# Shaping a nanobody against TusB

Our target is the TusB protein from Vibrionaceae: MLHIVKSLNKLDLALQYRLNGDDILLVESATYAGNPKYYRHALLKRVLDNVFLLEEDVIARGILNLISDHISLISFDDFVELTAKHAQSISW

Our starting binder is a nanobody: QVQLQESGGGLVEAGGSLRLSCLGSGLPLSSYITGWFRQAPGKEREFVASIYFRVGSTNYADSVKGRFTISRDNAKNTVYLQMSSLKPEDTAVYYCAGVNYDTAAVWGQGTQVTVSS

Predicted structure:
Amino acid sequence: MLHIVKSLNKLDLALQYRLNGDDILLVESATYAGNPKYYRHALLKRVLDNVFLLEEDVIARGILNLISDHISLISFDDFVELTAKHAQSISW
Amino acid sequence: QVQLQESGGGLVEAGGSLRLSCLGSGLPLSSYITGWFRQAPGKEREFVASIYFRVGSTNYADSVKGRFTISRDNAKNTVYLQMSSLKPEDTAVYYCAGVNYDTAAVWGQGTQVTVSS
């Protein structure tokens, strides 16, 4: 399953519902969770191989230079591939 | 739901130009990240260009930078790919695609572009 997380206040819930093999795409305001200074950033450490930030949103919000080097940024082409990889998507 | 329809493909001589159109119906493409992929026979599908819905920022594959321009006309709900300085290696089926935050990618059926030498 692909979890598309649109807001920071849904991140904890999305992580609770995540099953092994699920991917998480952070979009819109949820992209701020990629900043190590975000107080709940550490929640991402156990899932780093399956967490992605949408680069277009990161750039549009002016936070590209704040994002941890350990979290993958993806763009439109990879976003399209993520939606094809999973049978289902859920938005938070 | 959004449906995508490409048009504008055809046969063109090397060095020529074409403009592809991607018409959306159902929902405004201004709320989608929209772009183009292409697939030549026997090759993997590759990214060509995309346009982000909020500020209209664009991205291009290195192989087309400076030759192709993606643009959007919100009044017509259409995304364009202006192709210039076409080369035989640009020959492919060109697909329009769109994503938003709520659904899987939406695809058009493709339009053939053939560049003769």

Let's look at the site. One helical stretch of TusB presents F76, D77, F79, V80 and T83, and another presents E56, D57, I59 and A60. Strands contribute I4, L54, S89 and S91, and loops add K6, V27 and E28.

Every structure and outcome here is a computer prediction, and none is measured. Each mutant is compared with the parent sequence, the best design so far. Substitutions are always in the nanobody, which is numbered sequentially rather than by an antibody scheme.

## Mutant 1: G35->L, Y101->L

We begin with G35, which grazes target F76, and Y101 in CDR3, which lies against target K6, V27, E28, L54 and F79. The tyrosine also hydrogen-bonds to target D57 and makes a backbone hydrogen bond with S91.

The mutant ranks far worse, with no reliable placement on TusB. Leucine lacks tyrosine's ring and hydroxyl, a plausible cause, though added bulk at 35 could also contribute.

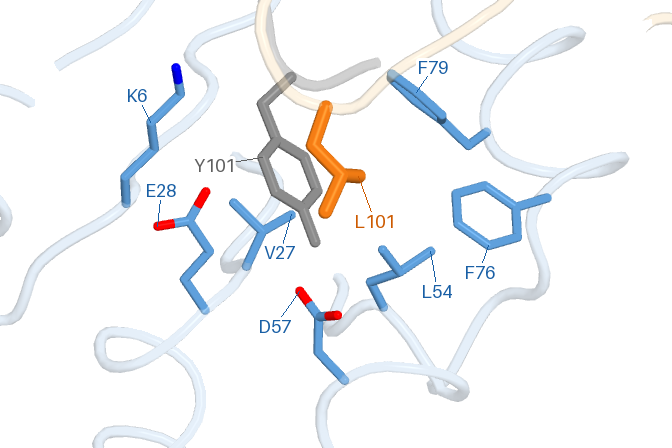
Y101->L, with the old side chain gray, the new one orange, and target residues including K6, D57 and F79 blue. Dashes in these pictures mark polar contacts in a single prediction; the text follows the consensus of the predictions, so the two can differ.

## Mutant 2: R54->A, T103->I, A104->G

R54 in CDR2 forms a salt bridge with target E28, while T103 and A104 brush target T83.

Predicted affinity decreases. Neither A54 nor I103 keeps a steady contact, and G104 still only brushes T83. Binder A105 loses its hold on target V80 and T83, and binder Y52 its packing against D57. The missing bridge or a looser CDR3 could be responsible.

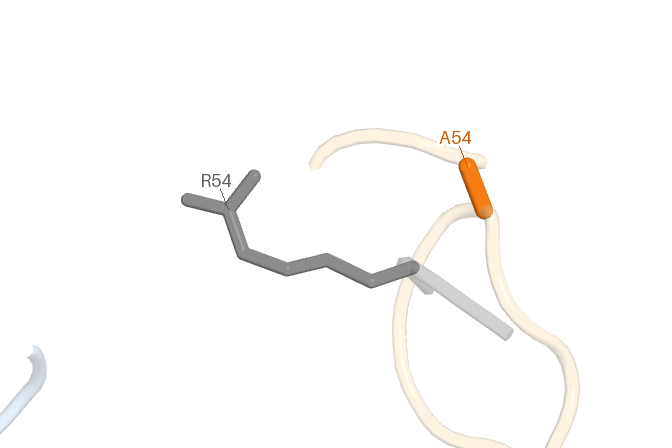
R54->A, with the old binder laid onto the new pose and no target residue near enough to draw.

## Mutant 3: I33->E, S50->K, Y101->S

I33 rests against target L54 and F76, S50 also meets F76, and Y101 spans the patch around target V27.

This is a much poorer predicted binder, with no dependable pose. Two charges beside a hydrophobic ring are probably costly, as is shrinking the tyrosine.

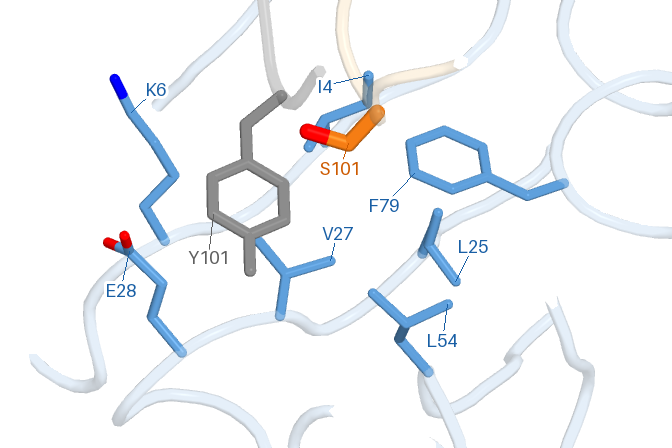
Y101->S, overlaid on the parent's pose near target K6, V27 and F79.

## Mutant 4: Y52->F, Y101->T

Y52 in CDR2 lies along target E56, D57 and A60. Both tyrosines hydrogen-bond to D57.

Predicted affinity falls sharply, and the complex becomes uncertain. Phenylalanine has no hydroxyl and threonine has little reach, so D57 may lose both partners.

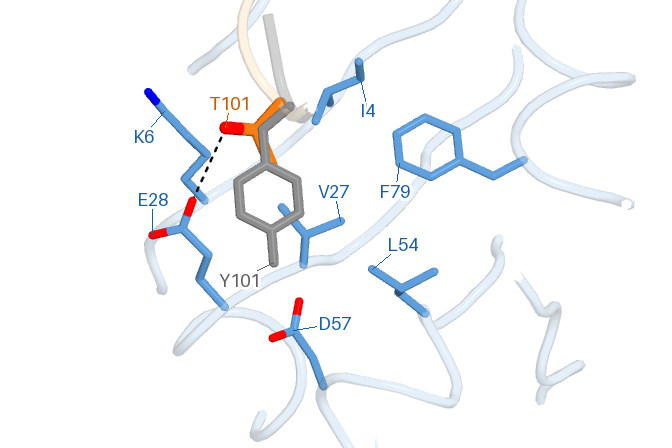
Y101->T beside target V27, D57 and F79.

## Mutant 5: G35->L, Y52->P, Y101->R

Here the two tyrosines that bond to target D57 change along with the glycine near target F76.

The result ranks far worse and has no trustworthy pose. Proline may distort CDR2, but we cannot separate that from the other substitutions.

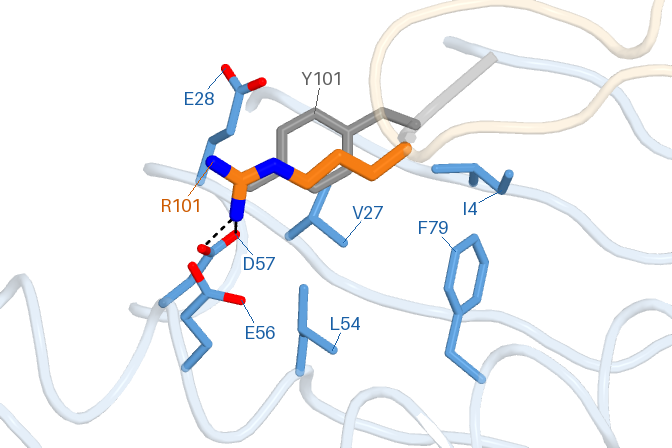
Y101->R near target E28, E56 and D57.

## Mutant 6: Y52->K, A105->K

Y52 faces the target's acidic E56 and D57. A105 sits against target V80 and makes a backbone hydrogen bond with T83.

We see a large decrease in predicted affinity, and no convincing pose. Lysine might seem suited to an acidic patch, but it may be a poor replacement for a ring, or too large beside V80.

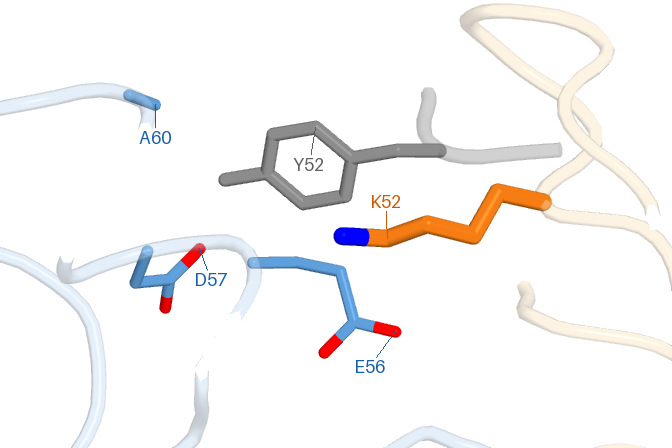
Y52->K with target E56, D57 and A60.

## Mutant 7: Y52->K, V99->K, Y101->N

V99 nestles among target F76, F79 and V80, while the two tyrosines share target D57.

The mutant ranks far below the parent sequence, and its placement is unresolved. Burying lysine among hydrophobic residues would probably compound the loss of both rings.

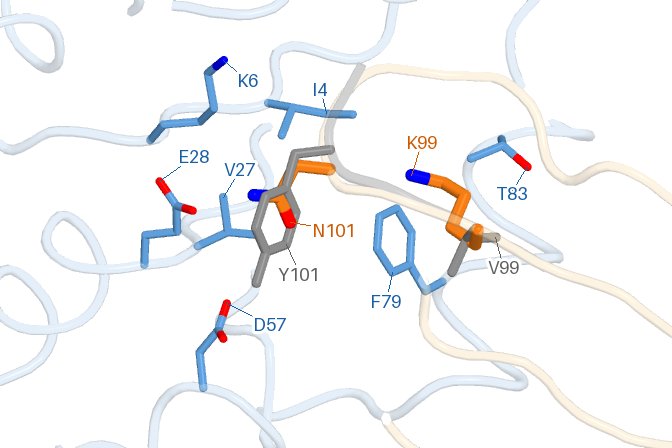
Y101->N and V99->K, overlaid on the parent's pose near target V27, D57 and F79.

## Mutant 8: A97->P, V99->F, D102->L

In CDR3, A97 skims target F76, V99 meets the hydrophobic helix face, and D102 forms a salt bridge with target K6.

A far poorer predicted binder results, without a credible pose. Backbone strain from proline, crowding by phenylalanine and the missing charge are all possible causes.

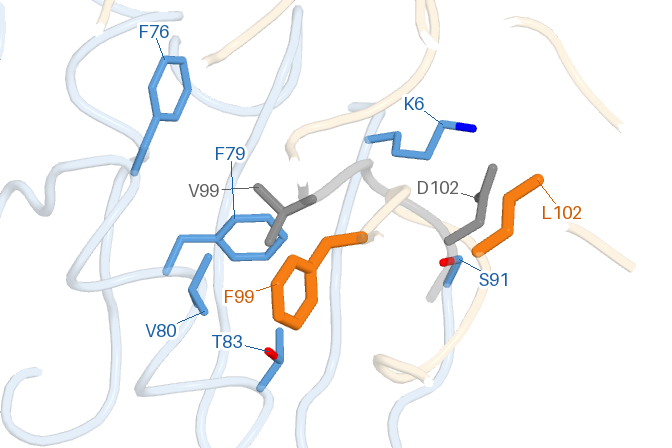
V99->F and D102->L near target K6, F76, F79 and V80.

## Mutant 9: V55->G, S57->M, D102->E

V55 and S57 in CDR2 have no consistent contact with TusB. D102 pairs with target K6.

Predicted affinity increases greatly, and all three substitutions enter the parent sequence. M57 now lies across target E56, I59 and A60. E102 keeps the K6 bridge and adds a hydrogen bond to target S91, while G55 stays unengaged. Binder Y101 picks up target I4, although the salt bridges from binder R45 to target E81 and binder R54 to target E28 disappear. The longer side chains at 57 and 102 probably help by reaching surface their predecessors missed.

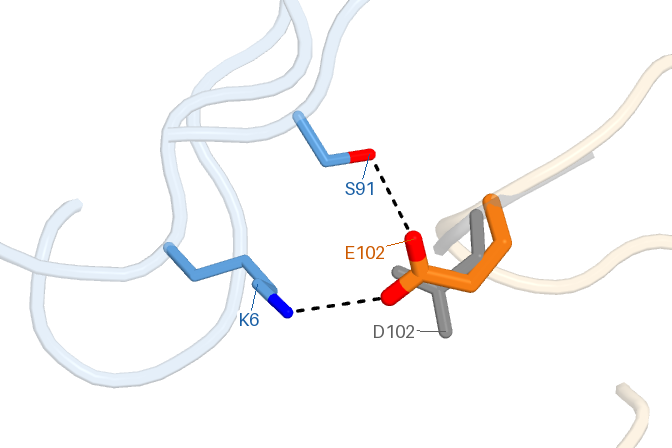
D102->E with target K6 and S91.

## Mutant 10: F53->L, A97->S

Both residues make only glancing contacts, F53 with target D57 and A97 with target F76.

This one ranks worse, so we keep the parent sequence. L53 loses touch with TusB, S97 grazes target F76 and V80, and binder Y101 lets go of target I4. These small shifts do not clearly explain the result.

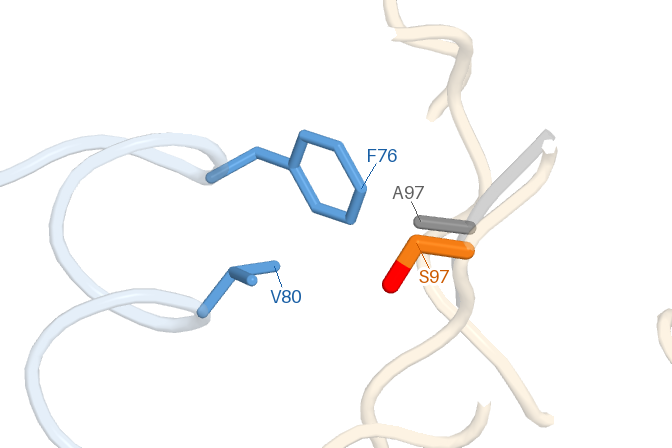
A97->S beside target F76 and V80.

## Mutant 11: V99->I, T103->G

V99 contacts target F76, F79 and V80, and T103 just reaches target T83.

The mutant is a better predicted binder, and we carry both substitutions forward. I99 keeps valine's contacts and adds T83, while G103 lightly meets target I4, T83 and S89. Binder Y101 trades packing against I4 for D57, and hydrogen bonds from binder E102 to S91 and binder A105 to T83 are lost. Isoleucine's extra carbon may fill the space better, though glycine could also help the loop settle.

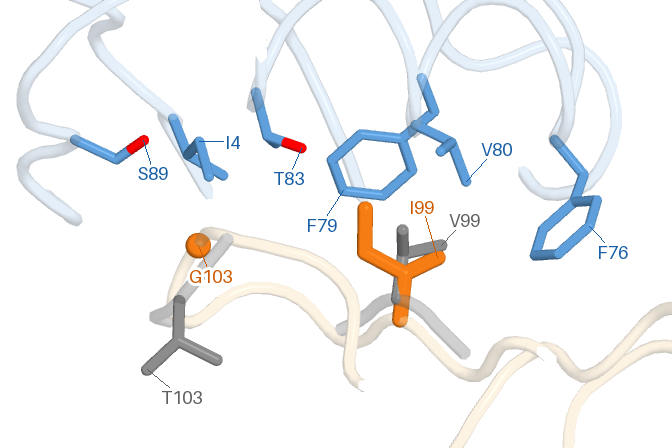
V99->I and T103->G near target F76, F79, V80 and T83.

## Mutant 12: T34->V, S50->D, A104->P

S50 sits against target F76. T34 has only a faint contact with F76, as A104 does with target T83.

It ranks better and becomes the parent sequence. The contacts hardly change, except that D50 puts a negative charge near target E56, which is normally unfavorable. So they do not explain the gain. Perhaps proline steadies CDR3, or valine firms up the fold.

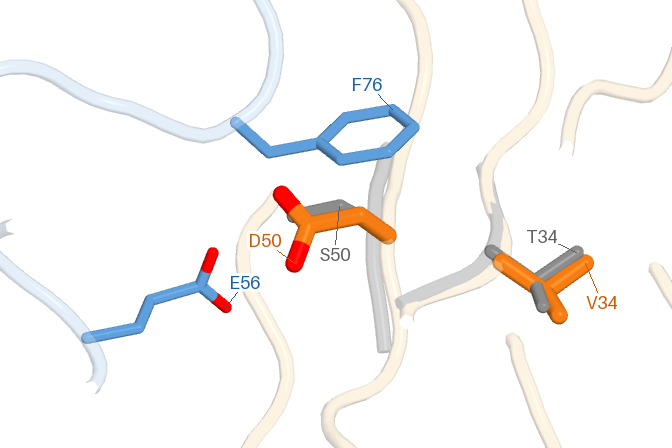
S50->D and T34->V with target E56 and F76.

## Mutant 13: I33->Q, M57->I, I99->H

I33 touches target F76, M57 covers target E56, I59 and A60, and I99 meets target F76, F79, V80 and T83.

Predicted affinity decreases steeply. Q33 keeps F76 and gains a hydrogen bond to E56, but I57 loses E56, and H99 loses V80 and T83. Binder F47 and A105 also come away from F76 and V80, respectively. The new polar bond seems unable to repay the lost packing.

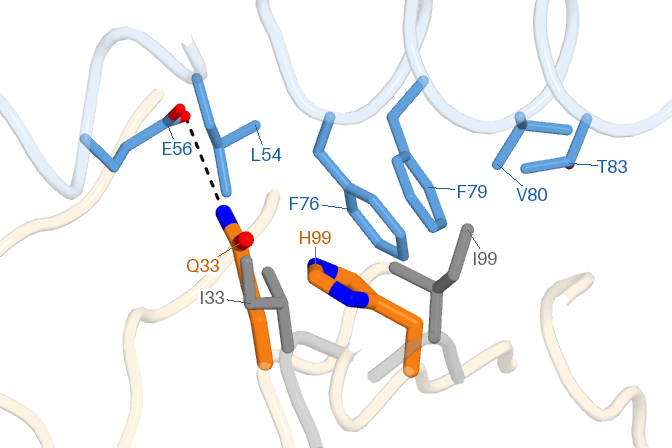
I99->H and I33->Q near target E56, F76, F79 and V80.

## Mutant 14: Y52->I, Y101->L

By now Y52 rests on target E56 and A60, and Y101 on target K6, V27, E28 and D57. Both still hydrogen-bond to D57.

The mutant ranks far worse and cannot be placed with confidence. Hydrophobic bulk alone apparently cannot stand in for this pair of tyrosines.

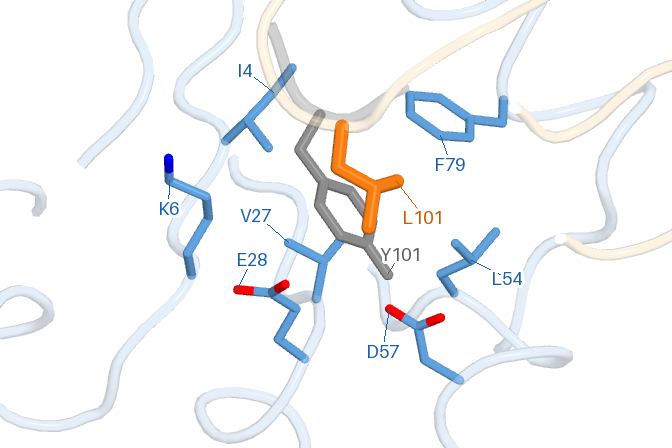
Y101->L, overlaid on the parent's pose near target K6, V27 and D57.

## Mutant 15: I33->P, A97->S, G103->N

I33 leans on target F76, which A97 only skims. G103 sits at the edge of target I4, T83 and S89.

We get a much poorer predicted binder with an uncertain pose. Proline may disturb the backbone beside F76, although asparagine could also restrict a turn that glycine allows.

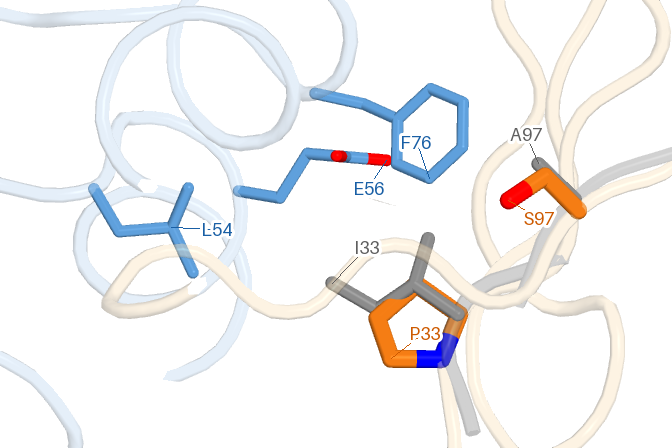
I33->P and A97->S, overlaid on the parent's pose near target L54, E56 and F76.

## Mutant 16: F53->V, Y101->R

F53 brushes target D57, while Y101 hydrogen-bonds to it and covers target K6, V27 and E28.

Predicted affinity drops a long way, leaving no reliable pose. Despite the nearby acids, arginine may fit poorly where the flat ring sat. F53 could also matter as a support for CDR2.

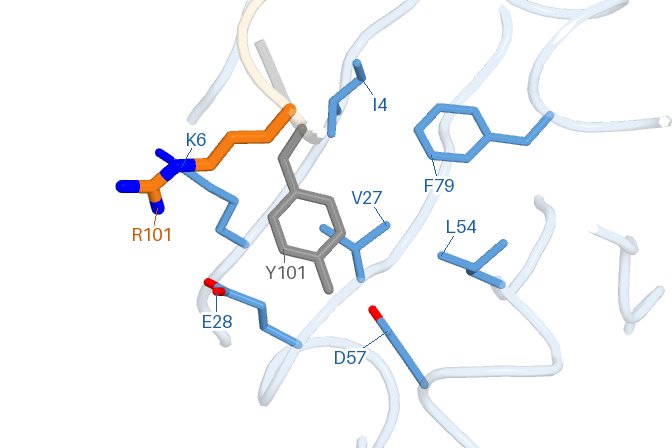
Y101->R, overlaid on the parent's pose near target K6, E28 and D57.

## Mutant 17: D50->S, M57->T, I99->V

D50 lies against target F76 near E56, M57 spans target E56, I59 and A60, and I99 reaches from target F76 to T83. Positions 50 and 99 return to their starting residues.

This mutant ranks far worse. S50 keeps F76 without the like-charge pairing, but T57 has no steady contact and V99 misses T83. Binder Y52 loses target A60, and binder E102 its bridge to K6. Binder Y101 gains target I4 and F79, and binder A105 regains its backbone bond to T83. Those gains are probably outweighed by the lost bridge and the shorter reach at 57 and 99.

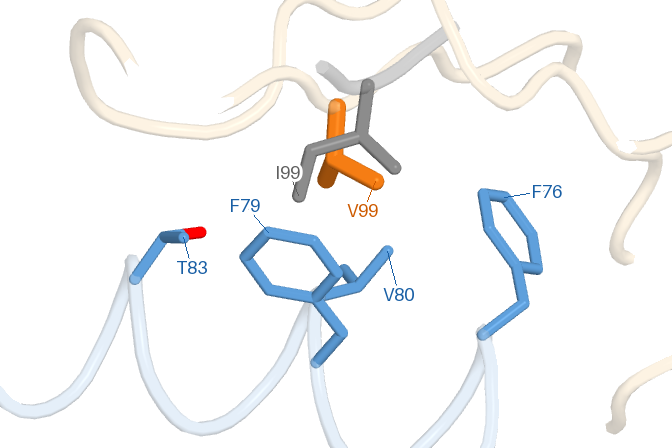
I99->V with target F76, F79, V80 and T83.

## What TusB wants from a binder

The best design is mutant 12, which ranks far better than the start and has a confidently predicted interface. It carries T34->V, S50->D, V55->G, S57->M, V99->I, D102->E, T103->G and A104->P.

Here is its sequence: QVQLQESGGGLVEAGGSLRLSCLGSGLPLSSYIVGWFRQAPGKEREFVADIYFRGGMTNYADSVKGRFTISRDNAKNTVYLQMSSLKPEDTAVYYCAGINYEGPAVWGQGTQVTVSS

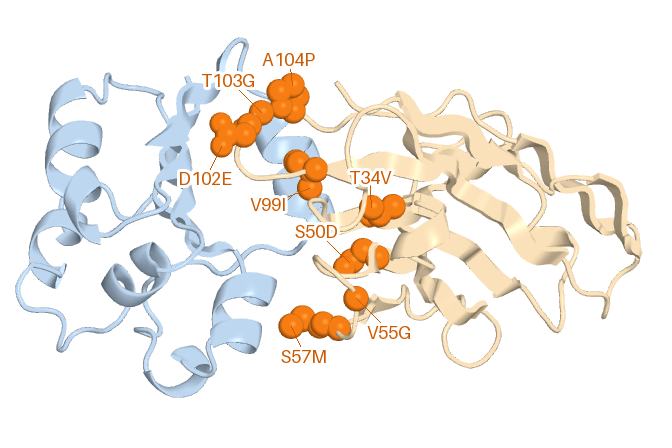
The final complex, with TusB pale blue, the nanobody pale orange, and side chains that differ from the start as orange spheres.

Substitutions always came in groups, so preferences at single positions are inferences. First, the predictions favor hydrophobic cover for target F76, F79 and V80, supplied by binder I33, I99 and A105 and framework residues F37, F47 and W107. Position 99 appears to suit a branched aliphatic side chain, preferably isoleucine.

Second, they favor tyrosines at binder 52 and 101, combining broad packing with hydrogen bonds to target D57. Every mutant that replaces either ranks far worse.

Third, they favor reach at the edges: methionine at binder 57 across target E56, I59 and A60, and an acid at binder 102, glutamate in the best design, opposite target K6.

The predictions argue against shortening M57, placing lysine, histidine or phenylalanine at 99, and putting a polar residue or proline at 33. They also discourage giving up a well-fitted ring for a positive charge simply because the target has acids nearby.